# Substitutions in a nanobody directed at a bacterial stress protein

The surface that the nanobody covered lay mostly on helices of the target, a stress protein from Pseudomonadota, and extended to an adjoining loop and strand. It mixed charged and polar side chains with small hydrophobic patches. Every structure and outcome described here was predicted, and none was measured.

Target sequence: MLQHYVFIKYQDHTPADHIDTFIEKMQALKDRIEEIKTLHIGRDELKEARSWDLILDMQFASIEDLRRYQVHPEHQAIMAFNDPHVADVGAIDFGQ

Starting binder sequence: EVQLVESGGGLVQAGGSLRLSCVASGIGAGLFYVAWYRQPPGNERDWVATILGGYTSYADSVKGRFTVSRDNAKNTLYLQMNSLEPEDTATYYCWDRDRRIWGQGTLVTVSS

The two are predicted to dock like this:
Amino acid sequence: MLQHYVFIKYQDHTPADHIDTFIEKMQALKDRIEEIKTLHIGRDELKEARSWDLILDMQFASIEDLRRYQVHPEHQAIMAFNDPHVADVGAIDFGQ
Amino acid sequence: EVQLVESGGGLVQAGGSLRLSCVASGIGAGLFYVAWYRQPPGNERDWVATILGGYTSYADSVKGRFTVSRDNAKNTLYLQMNSLEPEDTATYYCWDRDRRIWGQGTLVTVSS
Repeated sequence: MLQHYVFIKYQDHTPADHIDTFIEKMQALKDRIEEIKTLHIGRDELKEARSWDLILDMQFASIEDLRRYQVHPEHQAIMAFNDPHVADVGAIDFGQ
Repeated sequence: EVQLVESGGGLVQAGGSLRLSCVASGIGAGLFYVAWYRQPPGNERDWVATILGGYTSYADSVKGRFTVSRDNAKNTLYLQMNSLEPEDTATYYCWDRDRRIWGQGTLVTVSS
């Protein structure tokens, strides 16, 4: 099992409804991409200087399945929707 | 400092072919996670094709007609477009996802 974490920092003044729409699109994606074994999305509540804005907590069966998810057309479309508002992205991937 | 520059667009008749190039400058490592997108006139930017490491993927609308490739010795991403249709008319952009950089685009117009 591969654990995939993505941390997102949005640009200043990103509308709250953009982030809500991104979350909805990602949650709907879980039902359409079988490689996604689990998906949990968390929004930061502390809003400190070191804080990110959003975390995607995902599990995949393998690195190969993660790559297939990443290139999936529906994921690519969601990235095209989200990326213009993103200030920074972090990620970590490890086996469980 | 890092730039992506697309070229190869133009006017082509339906059924024709074009090859787009996207040259990356100012990069130290090669191209790893890169894609082509297109924006038809008056519409949103749509995903076309991706290279991620050794994996490639295509939107259903272009499968079998378009081929994405990469030459890391030249830091260049290519899109071979065959059997072009009027619906392929768009500004084509390359995208380096890891560096989060878009090119400025190259216009492809397919006439009937």

Residues are numbered sequentially along each chain, not by an antibody convention. In the starting model, binder F32, L52, Y55 and S57 gathered around target R67, Q70 and V71, while binder Y33, W47 and T50 each hydrogen-bonded to target Q76. Further along, binder Y37 lay against target A80, and W95, R97 and R100 of CDR3 reached the stretch from target M79 to A87. Each round altered the best design so far, and all substitutions were in the binder.

Round 1. For the Y33N/L52->E/S57->R/W95->F variant, predicted affinity fell sharply relative to the starting design. No reliable binding arrangement emerged. Previously, Y33 had bonded to target Q76, L52 and S57 had flanked target V71, and W95 had rested on target D83. Placing two charges beside a valine may have been costly, but the four substitutions could not be judged separately.

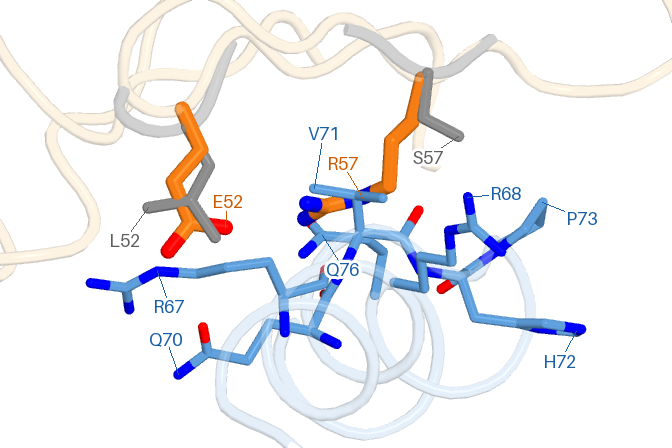
S57->R and L52->E are laid onto the earlier pose near target R67, Q70, V71 and P73, with old side chains gray, new ones orange and target residues blue. The close-ups each come from a single predicted structure, whose polar contacts are dashed; only those that persist from model to model count as bonds in the text.

Round 2. The F32->Y/Y33->M/Y55->H/Y58->F variant was expected to bind far more weakly than the starting design, and it could not be placed with confidence. Methionine lacked the hydroxyl that Y33 had offered target Q76, and histidine offered target R67 a smaller ring than Y55 had. Either might have mattered, as might the changes at F32, also against R67, and Y58, which had only grazed target P73.

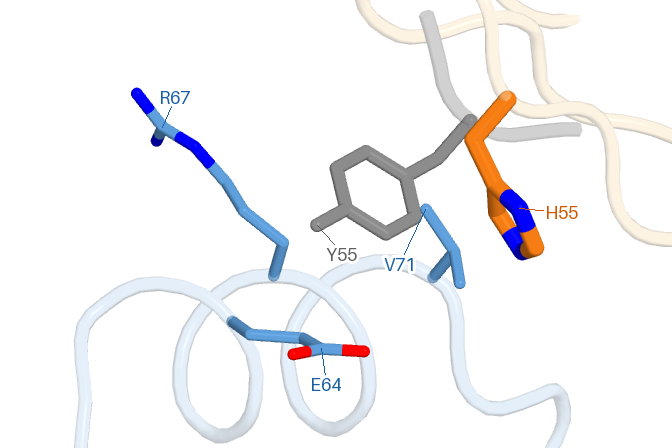
Y55->H is laid onto the earlier pose beside target E64, R67 and V71.

Round 3. T56->I left the modelled hold on the target about as it was. Neither side chain at this CDR2 position made a lasting target contact, which probably explained the indifference. Threonine was retained.

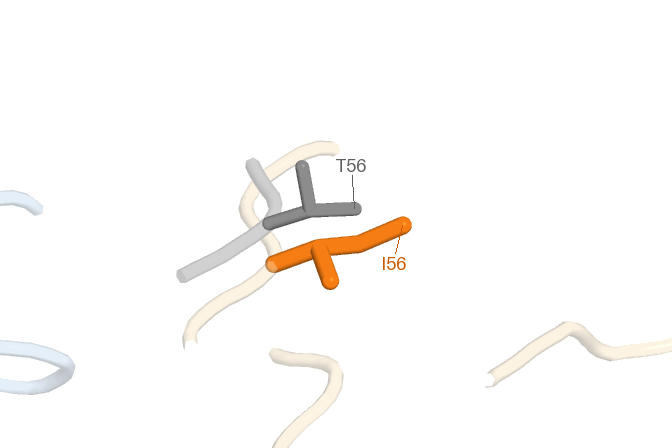
T56->I is shown, with no target residue close enough to draw.

Round 4. When the binder carried Y33->L/T50->I/L52->W/Y55->W, its computed affinity dropped steeply, and its position on the target became uncertain. The first two substitutions removed hydrogen-bonding partners of target Q76, and the others brought bulky rings to the patch around target R67. Lost bonds and crowding were both plausible causes.

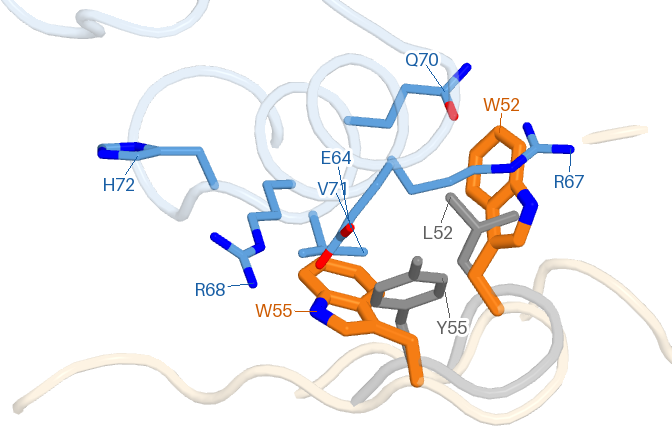
L52->W and Y55->W are laid onto the earlier pose near target R67, R68, Q70 and V71.

Round 5. What L52->I did was greatly reduce predicted binding. Leucine had lain against target R67, Q70 and V71, whereas the variant yielded no dependable model of the complex. Isoleucine is the same size but branches closer to the backbone, a shape that perhaps fitted poorly among these particular neighbours.

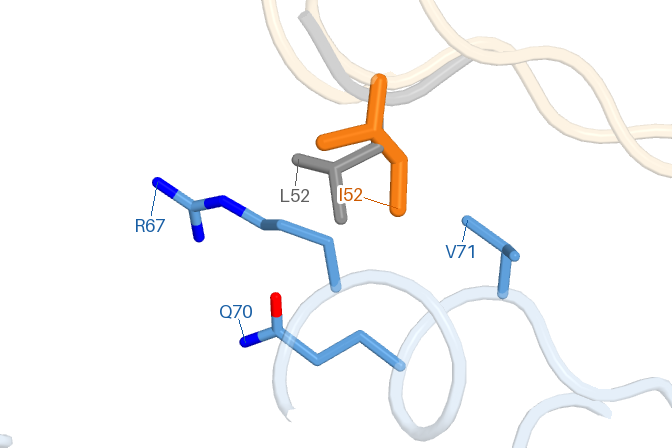
L52->I is laid onto the earlier pose beside target R67, Q70 and V71.

Round 6. For the D98->F variant, modelled affinity fell far below that of the starting design, and no convincing complex formed. D98, in CDR3, had made no persistent target contact, so the contacts did not explain the loss.

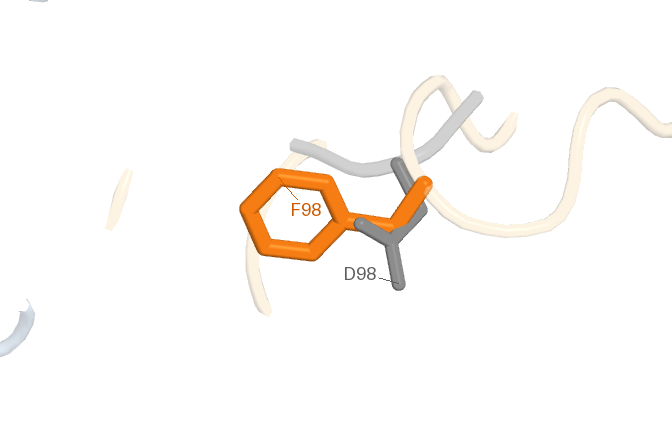
D98->F is shown, with no target residue within drawing range.

Round 7. The G28->N variant was expected to bind more strongly than the starting design, and it became the best design so far. This CDR1 position had no stable target contact before or after. Replacing a flexible glycine might have steadied the loop, although the contacts offered no evidence for this.

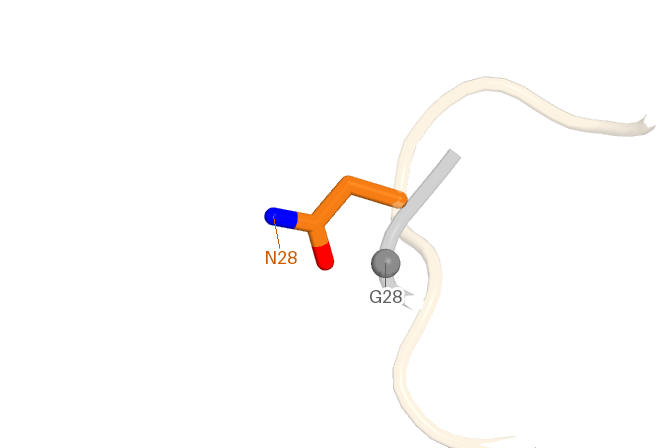
G28->N is shown, with no target residue nearby to draw.

Round 8. G30->D/F32->Y/L52->I/Y55->L tightened the predicted hold relative to the best design so far, and all four substitutions were carried forward. Y32 still leaned on target R67 and added a hydrogen bond to it. I52 kept target Q70 and V71 but gave up R67, while L55 covered R67 and V71, as tyrosine had by then, and also reached target R68. Position 30 stayed out of contact. Elsewhere, binder Y33 gained packing against target Q70, and S57 against P73. No single substitution could take the credit, but L52->I, damaging alone in round 5, was evidently acceptable in this setting.

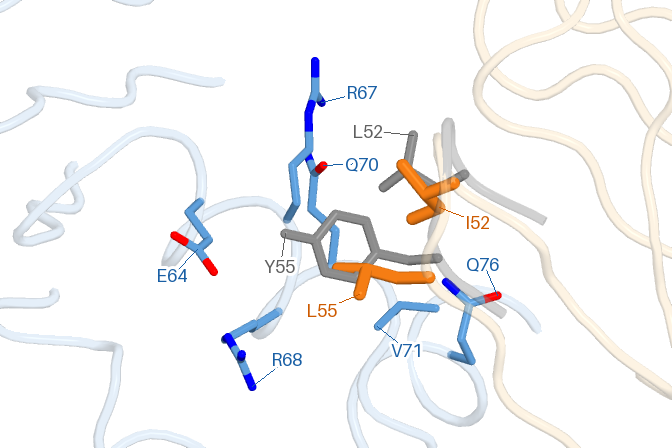
L52->I and Y55->L are shown near target R67, R68, Q70 and V71.

Round 9. With L55->G in the binder, computed affinity fell a long way below that of the round 8 design. Leucine had covered target R67, R68 and V71, but glycine merely brushed V71. Binder Y33 also lost its contact with target Q70, and W47 its hydrogen bond to Q76. The leucine therefore seemed to help seat the wider interface.

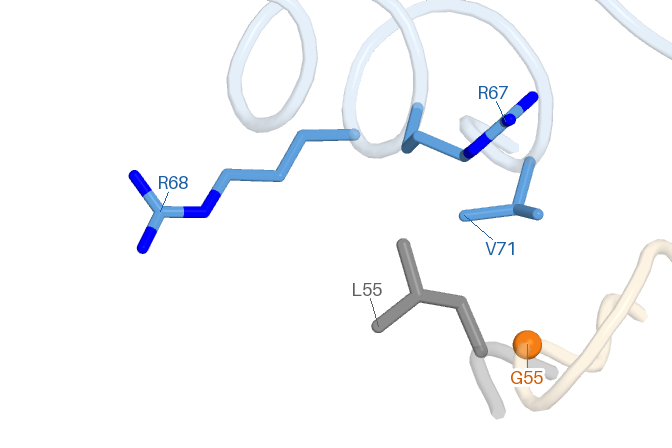
L55->G is shown beside target R67, R68 and V71.

Round 10. The effect of Y33->R/T50->E/L55->A/R100->Q was to cut predicted binding severely, leaving no trustworthy arrangement. Two partners of target Q76 became charged, the leucine over target V71 was shortened, and the arginine bonded to the backbone of target V86 was replaced. Their separate costs remained unknown.

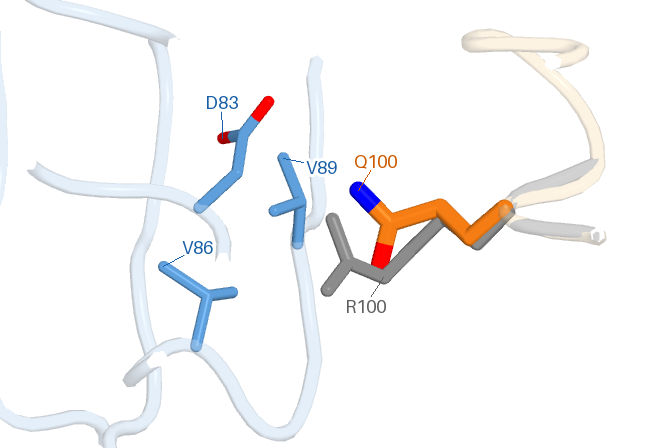
R100->Q is laid onto the earlier pose near target D83, V86 and V89.

Round 11. For the Y33->H/S57->I/W95->Y/R97->L variant, expected affinity fell sharply against the best design so far. The model could not settle where it bound. Isoleucine lacked the hydroxyl of S57, which had bonded to the backbone of target V71, and leucine could not reproduce the salt bridge from R97 to target D83. These were plausible liabilities, as was altering Y33 beside target Q76, whereas W95 had by now only skimmed D83.

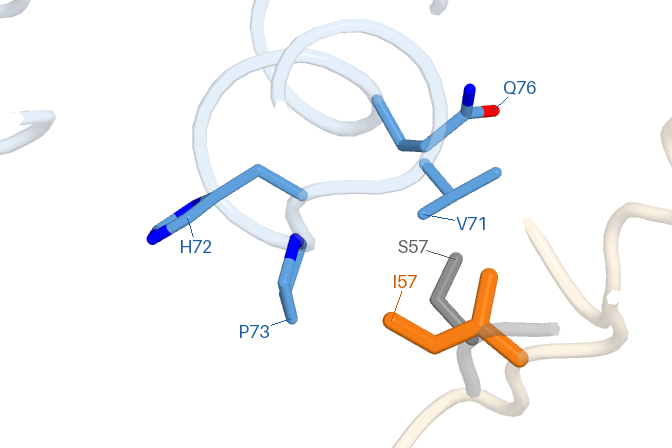
S57->I is shown near target V71, H72, P73 and Q76.

Round 12. The D98->F variant, this time made from the round 8 design, was predicted to bind more strongly and became the best design so far. Aspartate had made no steady contact, and phenylalanine only grazed target R67, too little to explain the gain. The same substitution had been very damaging in round 6, so its effect apparently depended on the intervening changes in CDR1 and CDR2.

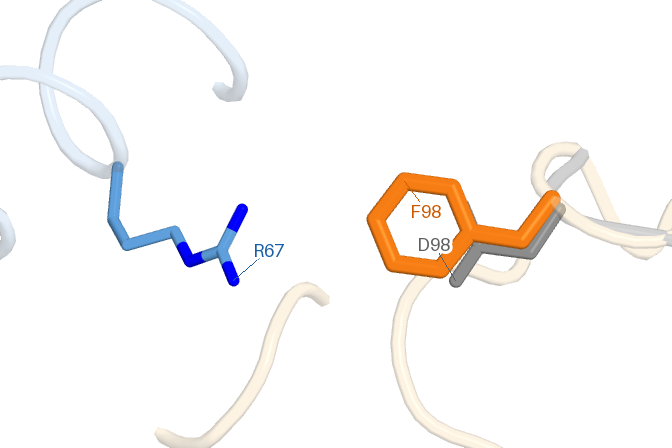
D98->F is shown beside target R67.

Round 13. L55->M loosened the modelled hold compared with the round 12 design. Methionine touched the same target residues as leucine, R67, R68 and V71, so no lost contact accounted for the decline. Together with round 9, this suggested that the site preferred a compact, branched hydrophobic group to either a flexible chain or none.

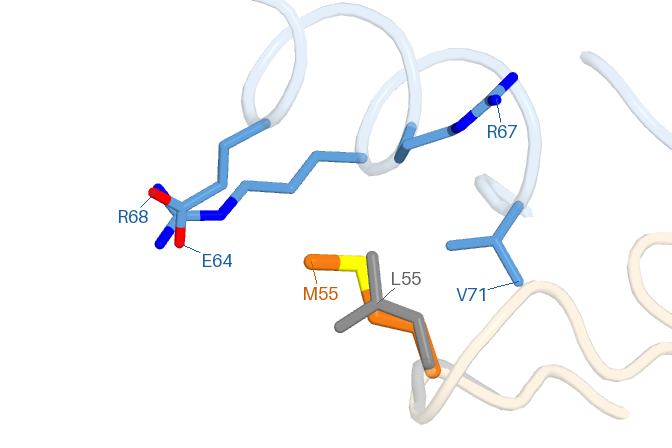
L55->M is shown near target E64, R67, R68 and V71.

Round 14. When the binder carried Y32->Q/T50->L/R97->K/F98->L, its predicted affinity dropped far below that of the best design so far. No credible complex was obtained. The variant gave up both aromatic rings near target R67 and the threonine hydroxyl at target Q76, while keeping a positive charge for target D83. Any of the four changes could have contributed.

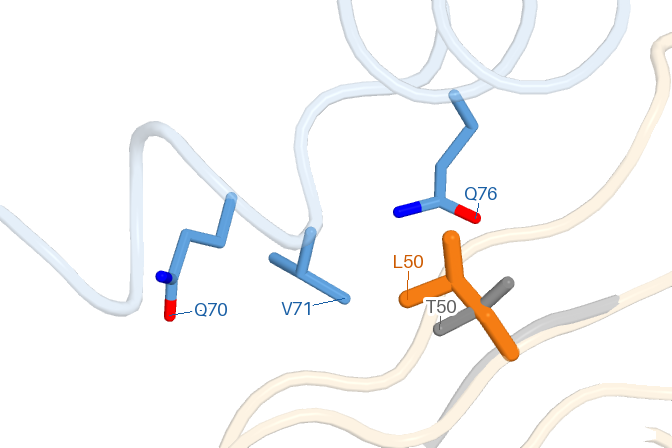
T50->L is laid onto the earlier pose near target Q70, V71 and Q76.

Round 15. What S57->D did was weaken computed binding greatly. Aspartate still lay against target V71 and P73, and binder T50 gained a contact with V71, but the hydrogen bond to the V71 backbone disappeared. A serine hydroxyl can donate to a backbone carbonyl and a carboxylate cannot, which probably left a charge poorly accommodated beside two nonpolar residues.

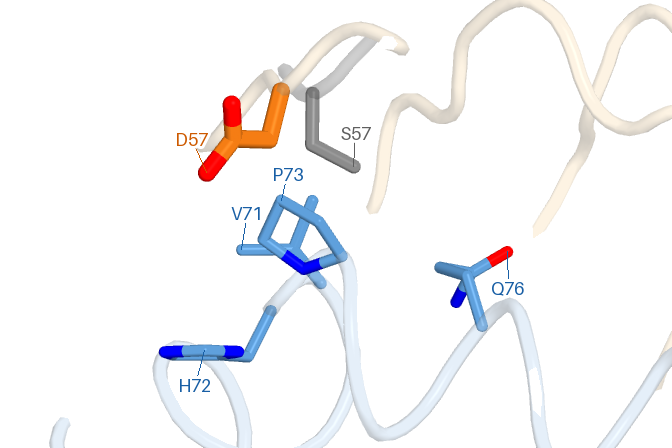
S57->D is shown near target V71, H72, P73 and Q76.

Round 16. For the T50->G variant, predicted affinity fell steeply relative to the best design so far. Threonine had both touched and hydrogen-bonded to target Q76, whereas glycine made only a faint contact with target V71. Binder Y33 gained a bond to the backbone of target Q70, and I52 reached target R67, but these apparently did not compensate.

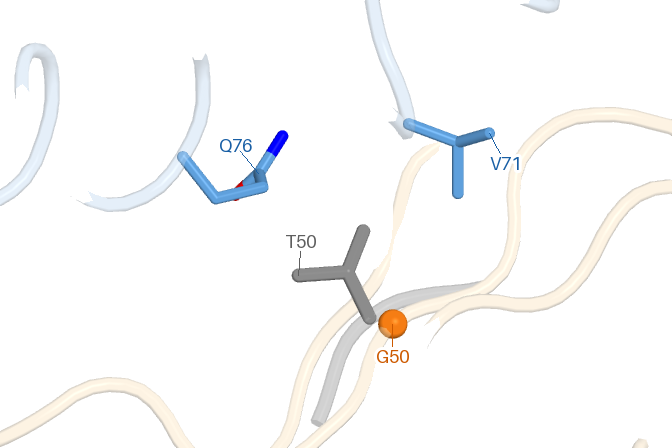
T50->G is shown beside target V71 and Q76.

Round 17. The Y32->F/Y58->W/R97->K/R100->L variant was expected to bind more weakly than the best design so far. It sat differently on the target. F32 left target R67 for V71 and Q76, and position 58 lost its light touch on target P73. K97 kept the salt bridge to target D83 but not the contact with M79, while L100 lay against target V89 and G90 instead of bonding to V86. With the whole binder shifted, no one substitution could be blamed.

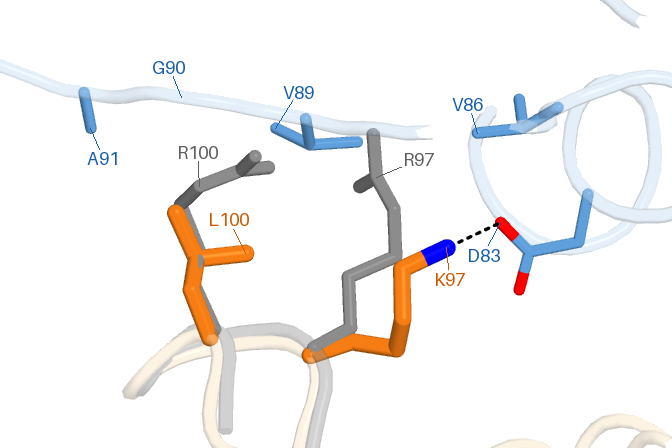
R100->L and R97->K are shown near target D83, V86, V89 and G90, with the old binder laid onto the new pose.

The best design overall was that of round 12, carrying G28->N/G30->D/F32->Y/L52->I/Y55->L/D98->F. It was predicted to bind far better than the starting design, and its interface was modelled with confidence.

Final binder sequence: EVQLVESGGGLVQAGGSLRLSCVASGINADLYYVAWYRQPPGNERDWVATIIGGLTSYADSVKGRFTVSRDNAKNTLYLQMNSLEPEDTATYYCWDRFRRIWGQGTLVTVSS

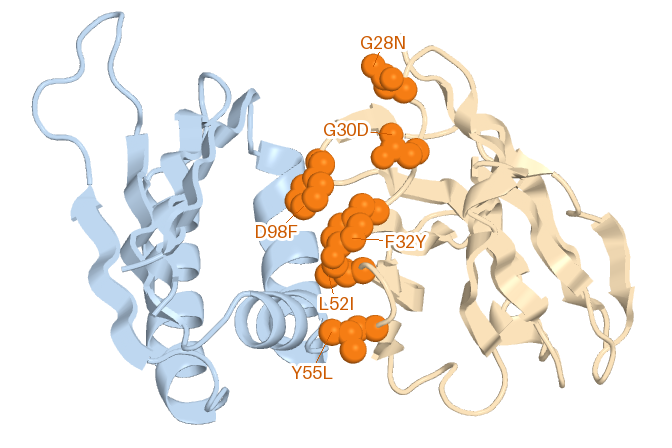
The final complex is shown with the target pale blue, the binder pale orange and side chains that differ from the start as orange spheres.

The predictions favored a binder that met target Q76 with hydrogen-bonding side chains, Y33, W47 and T50, and covered the patch around target V71 with compact hydrophobic ones, I52 and L55. They also favored a small hydroxyl-bearing residue at binder position 57 for the V71 backbone. Single substitutions gave the clearest support for T50, L55 and S57. The best model further used binder Y32 against target R67, Y37 against A80, R97 for the charge of D83 and R100 for the backbone of V86, although none was tested alone. Asparagine at binder position 28 helped without a steady target contact.

The changes to avoid, by these predictions, were glycine at binder positions 50 or 55, methionine at 55 and aspartate at 57. Every variant that replaced Y33 also fared poorly, though always alongside other substitutions. I52 and F98 were favored only in the later designs, and neither suited the starting sequence on its own.